# Replacements in a nanobody directed at a Campylobacterales spore coat protein

The nanobody (VHH) covers a short loop and the adjoining helical surface of a spore coat protein from Campylobacterales. This patch mixes leucine and methionine side chains with small polar and charged residues. All structures and binding outcomes described here are computed rather than measured.

Target sequence: MISLTHIEAALSAVDAEIKALLYNQSLSLTEKDEKMLPLLRESKVLKQAHEDLCYLRDNPPSTPNGCKAGSYRKEEE

Starting nanobody: EVQLVESGGGLVQPGGSLRLSCAASGFTFSKYEMGWFRQAPGQEREFVALISPFGIVTDYSDSARGRFTISRDNAKNTVYLQMNSLKPEDTGVYFCAAAYRSTNYGAGSFDYWGQGTQVTVSS

Co-folded model of the target and the binder:
């Protein structure tokens, strides 16, 4: 699954950036916290996407019943 | 007045566990880097563990890594040290310390210190 390969590469790259930030001796721990937050948020999103794609690989979706005949109402939120 | 008050020390058998607490007051705790140091009789104070203000970044001495866990609760103005698999060489007085935006985490970089709590690991 080509999308899994790309997500795994992105996770590796984010982990490398986190590591480089941790070992940066010119930054205080406070500065590391501030720079780390967006990287950790990105990592969390990528990990969830990886789990979802693994699930889809192992549990491929079925064709929905009535998909050609139906129109869908959107929820207002 | 700044106060750092350690608690949770005591006598424990080798292989046992202790959880140290450090209650902070008199400064904006959530803006400070917090650390634990220890000192055995006749020795210099040595670094044990360090935690960033948000708790995202931690660091440990080689002797603590894998056995000790530093954590903090900014709502309670408290930092903790969970010590597992304790050894006789862990015996000493454990000090809580606070630093503000320091790039060097040797003992001299810490602005505030507690009085310490005794940990004794003996069979």
């Amino acid at each position: 699954m080509i999308s899994l390969t790309h997500i795994e590469a992105a996770l590796s790259a984010v982990d490398a950036e986190i590591k480089a930030l941790l070992y940066n001796q010119s930054l205080s721990l406070t500065e590391k916290d501030e720079k780390m937050l967006p990287l950790l948020r990105e990592s969390k999103v990528l990990k969830q996407a990886h789990e979802d794609l693994c699930y889809l690989r192992d549990n491929p979706p079925s064709t929905p019943n009535g998909c050609k005949a139906g129109s869908y109402r959107k929820e207002e939120e | 007045e700044v106060q750092l008050v350690e608690s949770g020390g005591g006598l424990v058998q080798p292989g046992g566990s202790l959880r140290l607490s450090c209650a902070a007051s008199g400064f904006t705790f959530s803006k400070y880097e917090m650390g634990w140091f220890r000192q055995a009789p006749g020795q210099e104070r040595e670094f044990v563990a360090l935690i960033s203000p948000f708790g995202i970044v931690t660091d440990y001495s080689d002797s603590a890594r894998g056995r000790f866990t530093i954590s903090r609760d900014n709502a309670k103005n408290t930092v903790y040290l969970q010590m597992n698999s304790l050894k006789p060489e862990d015996t000493g007085v454990y000090f809580c310390a606070a630093a503000y935006r320091s790039t060097n985490y040797g003992a001299g970089s810490f602005d505030y210190w507690g009085q310490g709590t005794q940990v004794t690991v003996s069979s």

Numbering is sequential along each chain and follows no antibody scheme. Each variant is built on the running best, initially the starting nanobody.

## Variant 1: I56H/V57W

The CDR2 replacements I56H/V57W shift predicted binding downward. Binder Ile56 originally rests against target Asp33, Met36, Leu37 and Leu40, and binder Val57 against target Leu22, Leu29 and Lys32. The variant cannot be placed reliably, but a polar histidine and a bulky tryptophan plausibly fit this largely aliphatic surface less well.

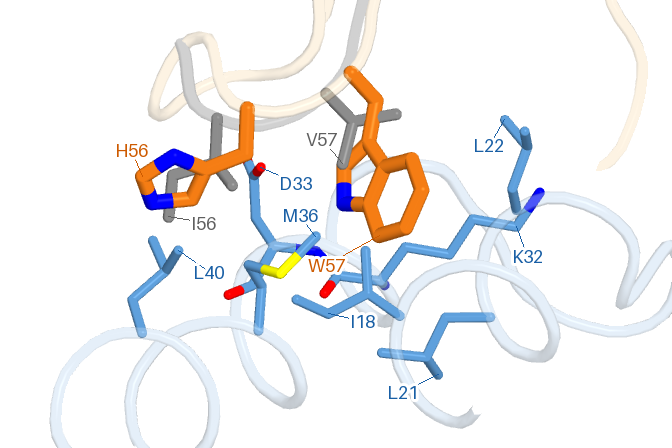
I56H/V57W near target Leu22, Lys32, Asp33, Met36 and Leu40, with old side chains gray, new ones orange and target residues blue. Throughout, dashed lines are the polar contacts of just the one model drawn; the text follows the consensus of the predictions, so the two can differ.

## Variant 2: P53N/T103I

With P53N/T103I, predicted binding comes out weaker than for the running best. Binder Pro53 (CDR2) lies against target Thr30, and binder Thr103 (CDR3) against target Ser28. The new contacts are uncertain. Losing proline's rigidity, or a hydroxyl beside the polar target loop, could be responsible.

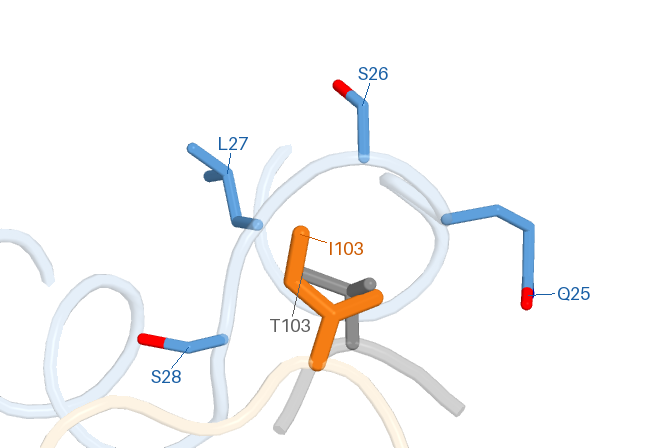
T103I beside target Gln25, Ser26, Leu27 and Ser28.

## Variant 3: Y105R

For the Y105R variant, the computed affinity improves. Binder Tyr105 in CDR3 touches target Leu29 and hydrogen-bonds to its backbone, whereas the arginine makes no persistent target contact. The contacts therefore do not explain the gain. Y105R is carried forward.

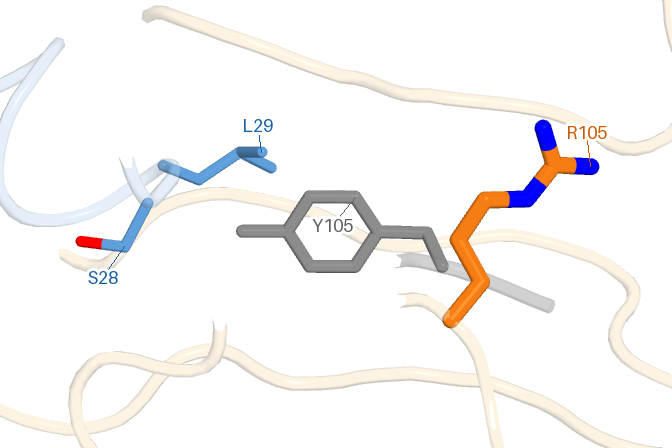
Y105R with target Ser28 and Leu29.

## Variant 4: E33R

Introducing E33R into CDR1 greatly lowers the binder's predicted affinity. Binder Glu33 hydrogen-bonds to the backbone of target Leu29 and Thr30 and to the Thr30 side chain. A carboxylate suits this start of a helix, where backbone amides typically lack partners. Arginine yields no dependable pose, probably because it is longer, positive and unable to accept those bonds.

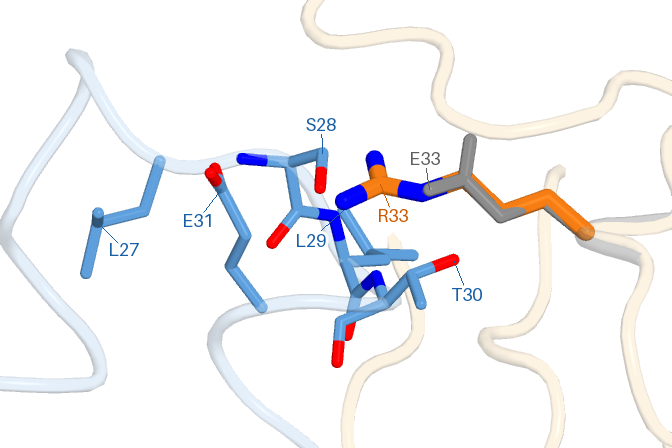
E33R, superimposed on the earlier design's pose, with target Ser28, Leu29, Thr30 and Glu31.

## Variant 5: F54K/Y100R/S109Y

F54K/Y100R/S109Y moves modelled binding sharply downward. Binder Phe54 in CDR2 lies against target Asp33 and Leu37, and its backbone hydrogen-bonds to that aspartate. Binder Tyr100 and Ser109 in CDR3 have no stable target contacts. Loss of the nonpolar ring is a plausible cause, but the variant's placement is uncertain and the CDR3 replacements could act through loop shape.

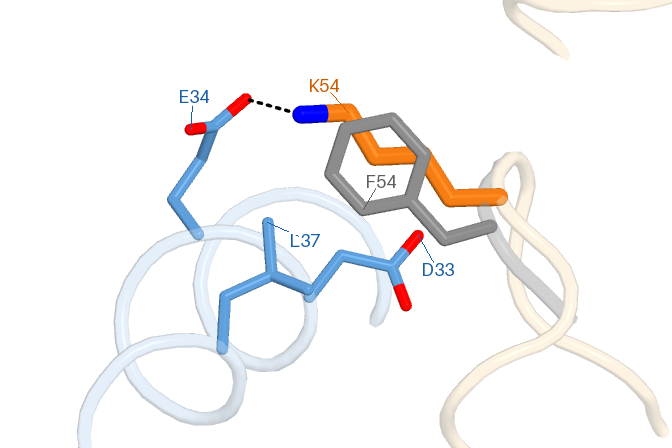
F54K with target Asp33, Glu34 and Leu37.

## Variant 6: E33Y/F54R/S102G

With E33Y/F54R/S102G, computed binding is far weaker than for the running best, and no reliable pose emerges. The binder gives up both the carboxylate that engages target Leu29 and Thr30 and the ring beside target Leu37. Binder Ser102 in CDR3 only grazes target Ser28 and Leu29, although glycine there might loosen the loop. These contributions cannot be separated.

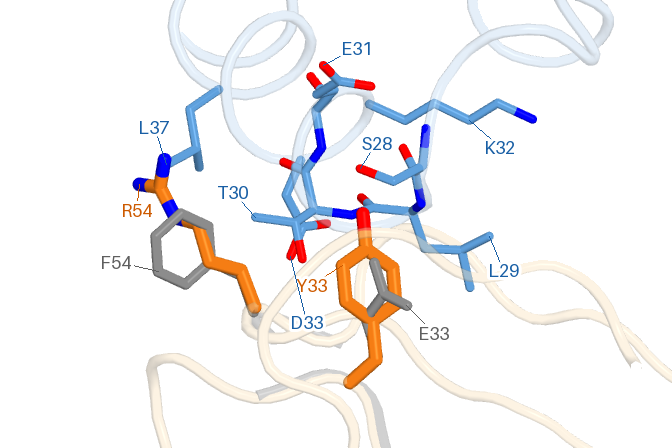
E33Y/F54R, overlaid on the earlier design's pose, with target Leu29, Thr30, Asp33 and Leu37.

## Variant 7: K31R/P53N

For the K31R/P53N variant, predicted affinity declines steeply. Binder Lys31 in CDR1 makes marginal contact with target Thr30, against which binder Pro53 sits. The new geometry is unresolved. Because K31R conserves charge and P53N also occurs in variant 2, suspicion falls on the loss of proline, although neither variant isolates it.

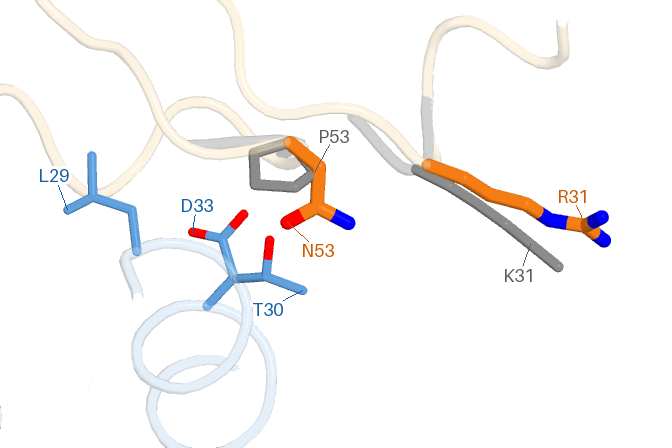
K31R/P53N, placed on the earlier design's pose, with target Leu29, Thr30 and Asp33.

## Variant 8: P53Q/V57M/T103H

Introducing P53Q/V57M/T103H lowers the expected affinity by a wide margin. In the running best, binder Pro53 meets target Thr30, binder Val57 meets target Leu22, Leu29 and Lys32, and binder Thr103 meets target Ser28. All three replacements are larger and may crowd the interface, though there is no trustworthy pose to confirm this.

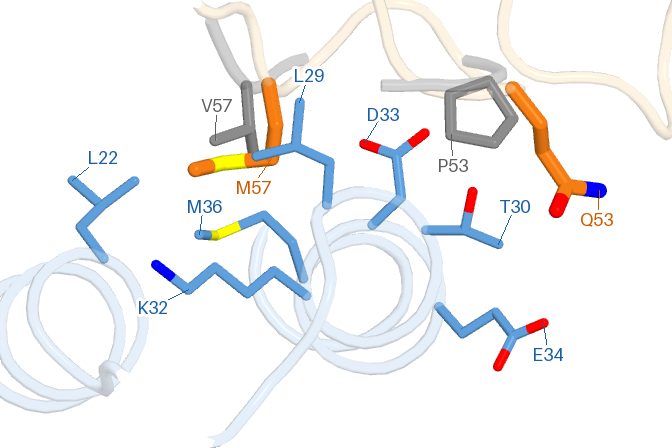
P53Q/V57M with target Leu22, Leu29, Thr30, Lys32 and Asp33.

## Variant 9: S52F/G55R

The CDR2 pair S52F/G55R sends predicted binding steeply downward. Binder Ser52 contacts target Leu29 and hydrogen-bonds to target Asp33, which binder Gly55 just brushes. The variant cannot be positioned with confidence. Large side chains here may keep the loop from approaching the aspartate, or distort its turn.

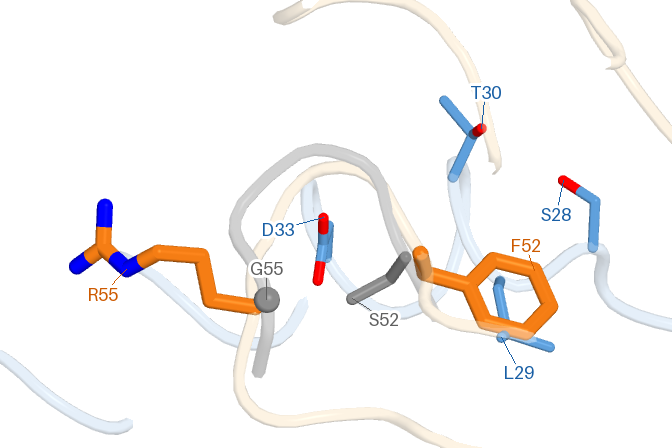
S52F/G55R, superimposed on the earlier design's pose, with target Ser28, Leu29, Thr30 and Asp33.

## Variant 10: F54W/S102Y

With F54W/S102Y, modelled binding comes out weaker than for the running best. Tryptophan enlarges the binder ring beside target Asp33 and Leu37, while tyrosine adds bulk where serine skims target Ser28 and Leu29. Either may be too large for its site, but the new contacts remain undetermined.

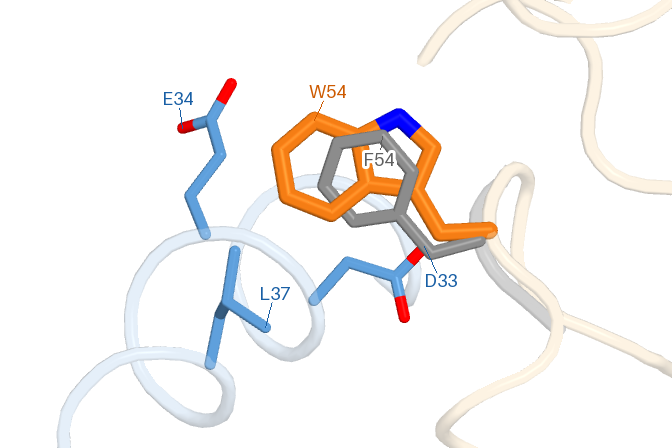
F54W with target Asp33, Glu34 and Leu37.

## Variant 11: E33H/V57H

For the E33H/V57H variant, computed affinity declines greatly, and the binding geometry is uncertain. Histidine at binder position 33 probably cannot reproduce the carboxylate's bonds to target Leu29 and Thr30. At binder position 57, it puts a polar ring where valine meets target Leu22 and Leu29.

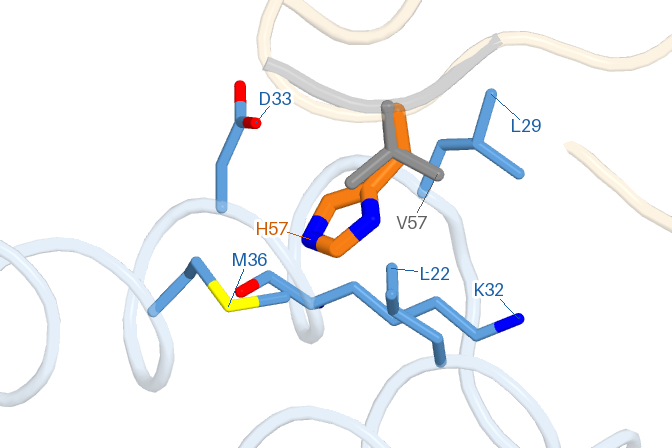
V57H, overlaid on the earlier design's pose, with target Leu22, Leu29, Lys32 and Met36.

## Variant 12: E33S/P53S/S102M

Introducing E33S/P53S/S102M lowers the binder's predicted affinity and leaves its placement in doubt. Serine is probably too short to replace binder Glu33 at target Leu29 and Thr30, and it lacks the rigid ring of binder Pro53. The effect of methionine at the interface edge, near target Ser28, is unknown.

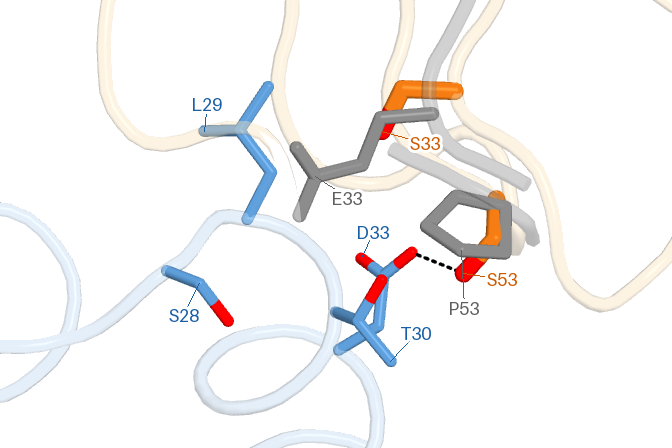
E33S/P53S with target Ser28, Leu29, Thr30 and Asp33.

## Variant 13: P53A

P53A alone shifts computed binding downward. Binder Ala53 loses proline's contact with target Thr30. The backbones of binder Ala53 and Ile56 gain hydrogen bonds to target Asp33, and binder Phe54 gains contact with target Glu34. These additions do not compensate, suggesting that proline's packing or its restraint of CDR2 matters more.

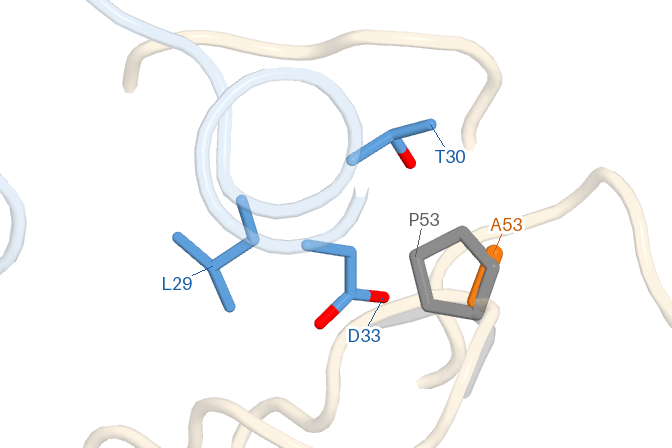
P53A with target Leu29, Thr30 and Asp33.

## Variant 14: F54L/I56L/S102T

With F54L/I56L/S102T, predicted binding comes out stronger than for the running best. Binder Leu54 retains the backbone bond to target Asp33 and the packing against Asp33 and Leu37. Binder Leu56 keeps its contacts with target Asp33, Met36 and Leu40 and adds Leu37, which isoleucine does not engage in the running best. Binder Thr102 remains peripheral. A better nonpolar fit along the helix is plausible, but no single replacement can be credited. All three are carried forward.

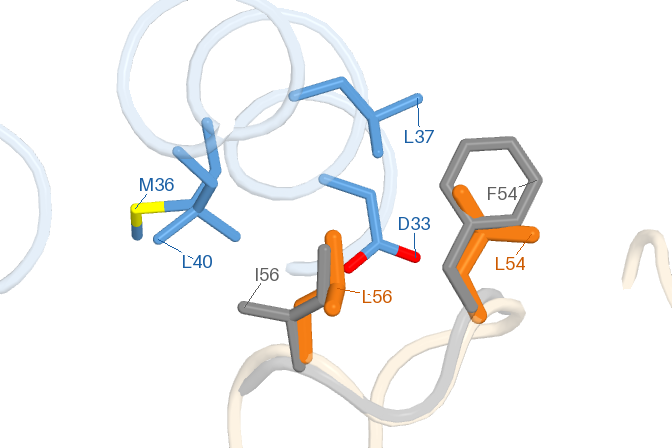
F54L/I56L with target Asp33, Met36, Leu37 and Leu40.

## Variant 15: S52G/G108E

For the S52G/G108E variant, modelled affinity improves. Binder Gly52 loses serine's hydrogen bond to target Asp33 and most of its contact with target Leu29, and binder Leu54 no longer reaches target Leu37. In exchange, the backbones of binder Gly55, Leu56 and Val57 hydrogen-bond to target Asp33. Removing the serine side chain may let the carboxylate settle into the loop. Binder Glu108 in CDR3, like the glycine before it, has no lasting target contact, although an indirect contribution is possible. Both replacements are kept.

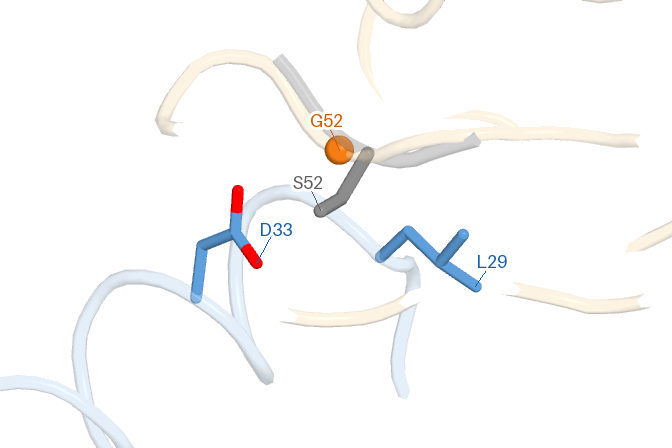
S52G with target Leu29 and Asp33.

## Variant 16: L54F/L56I/T58A

Introducing L54F/L56I/T58A into CDR2 raises the predicted affinity. Binder Phe54 keeps the backbone bond and packing at target Asp33 and adds target Glu34, while binder Pro53 gains contact with that aspartate. Binder Ile56 still touches target Asp33 and Leu37, but trades Leu40 for Met36 and loses its backbone bond. Binder Ala58, like threonine, only grazes target Leu29. The restored residues may suit the Gly52 loop better, or alanine may help indirectly. This variant becomes the running best.

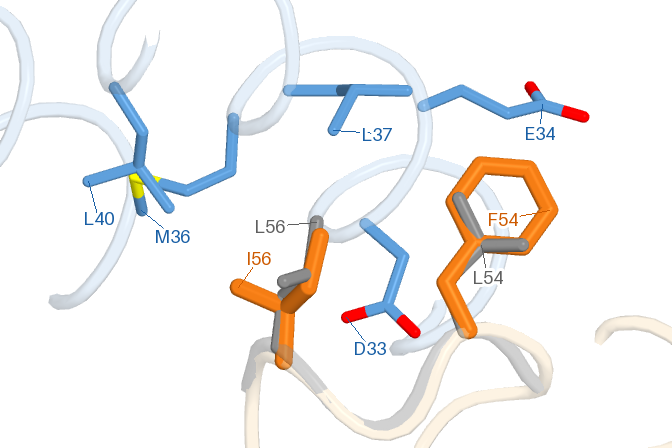
L54F/L56I with target Asp33, Glu34, Met36, Leu37 and Leu40.

## Final design: S52G/T58A/S102T/Y105R/G108E

Variant 16 is the best design overall and is predicted to bind far more strongly than the starting nanobody. Its interface is modelled with moderate confidence.

Final sequence: EVQLVESGGGLVQPGGSLRLSCAASGFTFSKYEMGWFRQAPGQEREFVALIGPFGIVADYSDSARGRFTISRDNAKNTVYLQMNSLKPEDTGVYFCAAAYRTTNRGAESFDYWGQGTQVTVSS

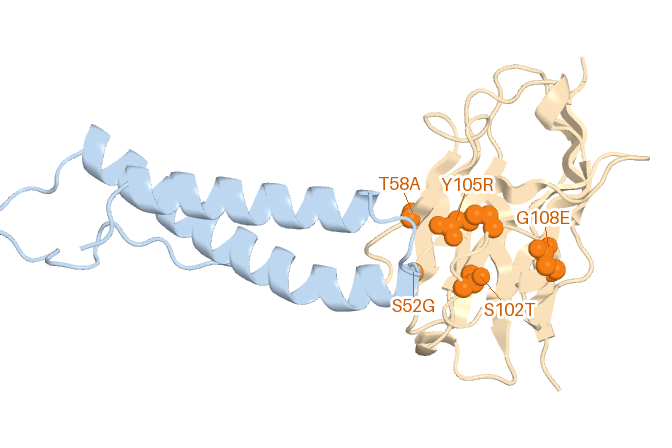
The final complex, with the target pale blue, the binder pale orange and side chains that differ from the start as orange spheres.

The predictions favor two polar anchors. One is binder Glu33, whose carboxylate engages target Leu29 and Thr30. The other is the CDR2 backbone, which hydrogen-bonds to target Asp33 through binder Phe54, Gly55 and Val57, apparently given room by Gly52.

Around these anchors, the favored binders keep proline at 53, phenylalanine or leucine at 54, isoleucine or leucine at 56 and valine at 57, the last two positions covering target Leu22, Met36 and Leu37. Binder Leu50 contacts target Leu29 and binder Arg101 forms a salt bridge with target Glu34, though neither is varied. Binder Thr103 lies against the target loop, and arginine is preferred to tyrosine at binder position 105 for unexplained reasons.

The predictions argue most directly against replacing binder Glu33 or Pro53. Combined replacements also suggest avoiding bulk at binder positions 52, 55 and 57, positive charge or tryptophan at 54, and polar rings facing the target's aliphatic surface.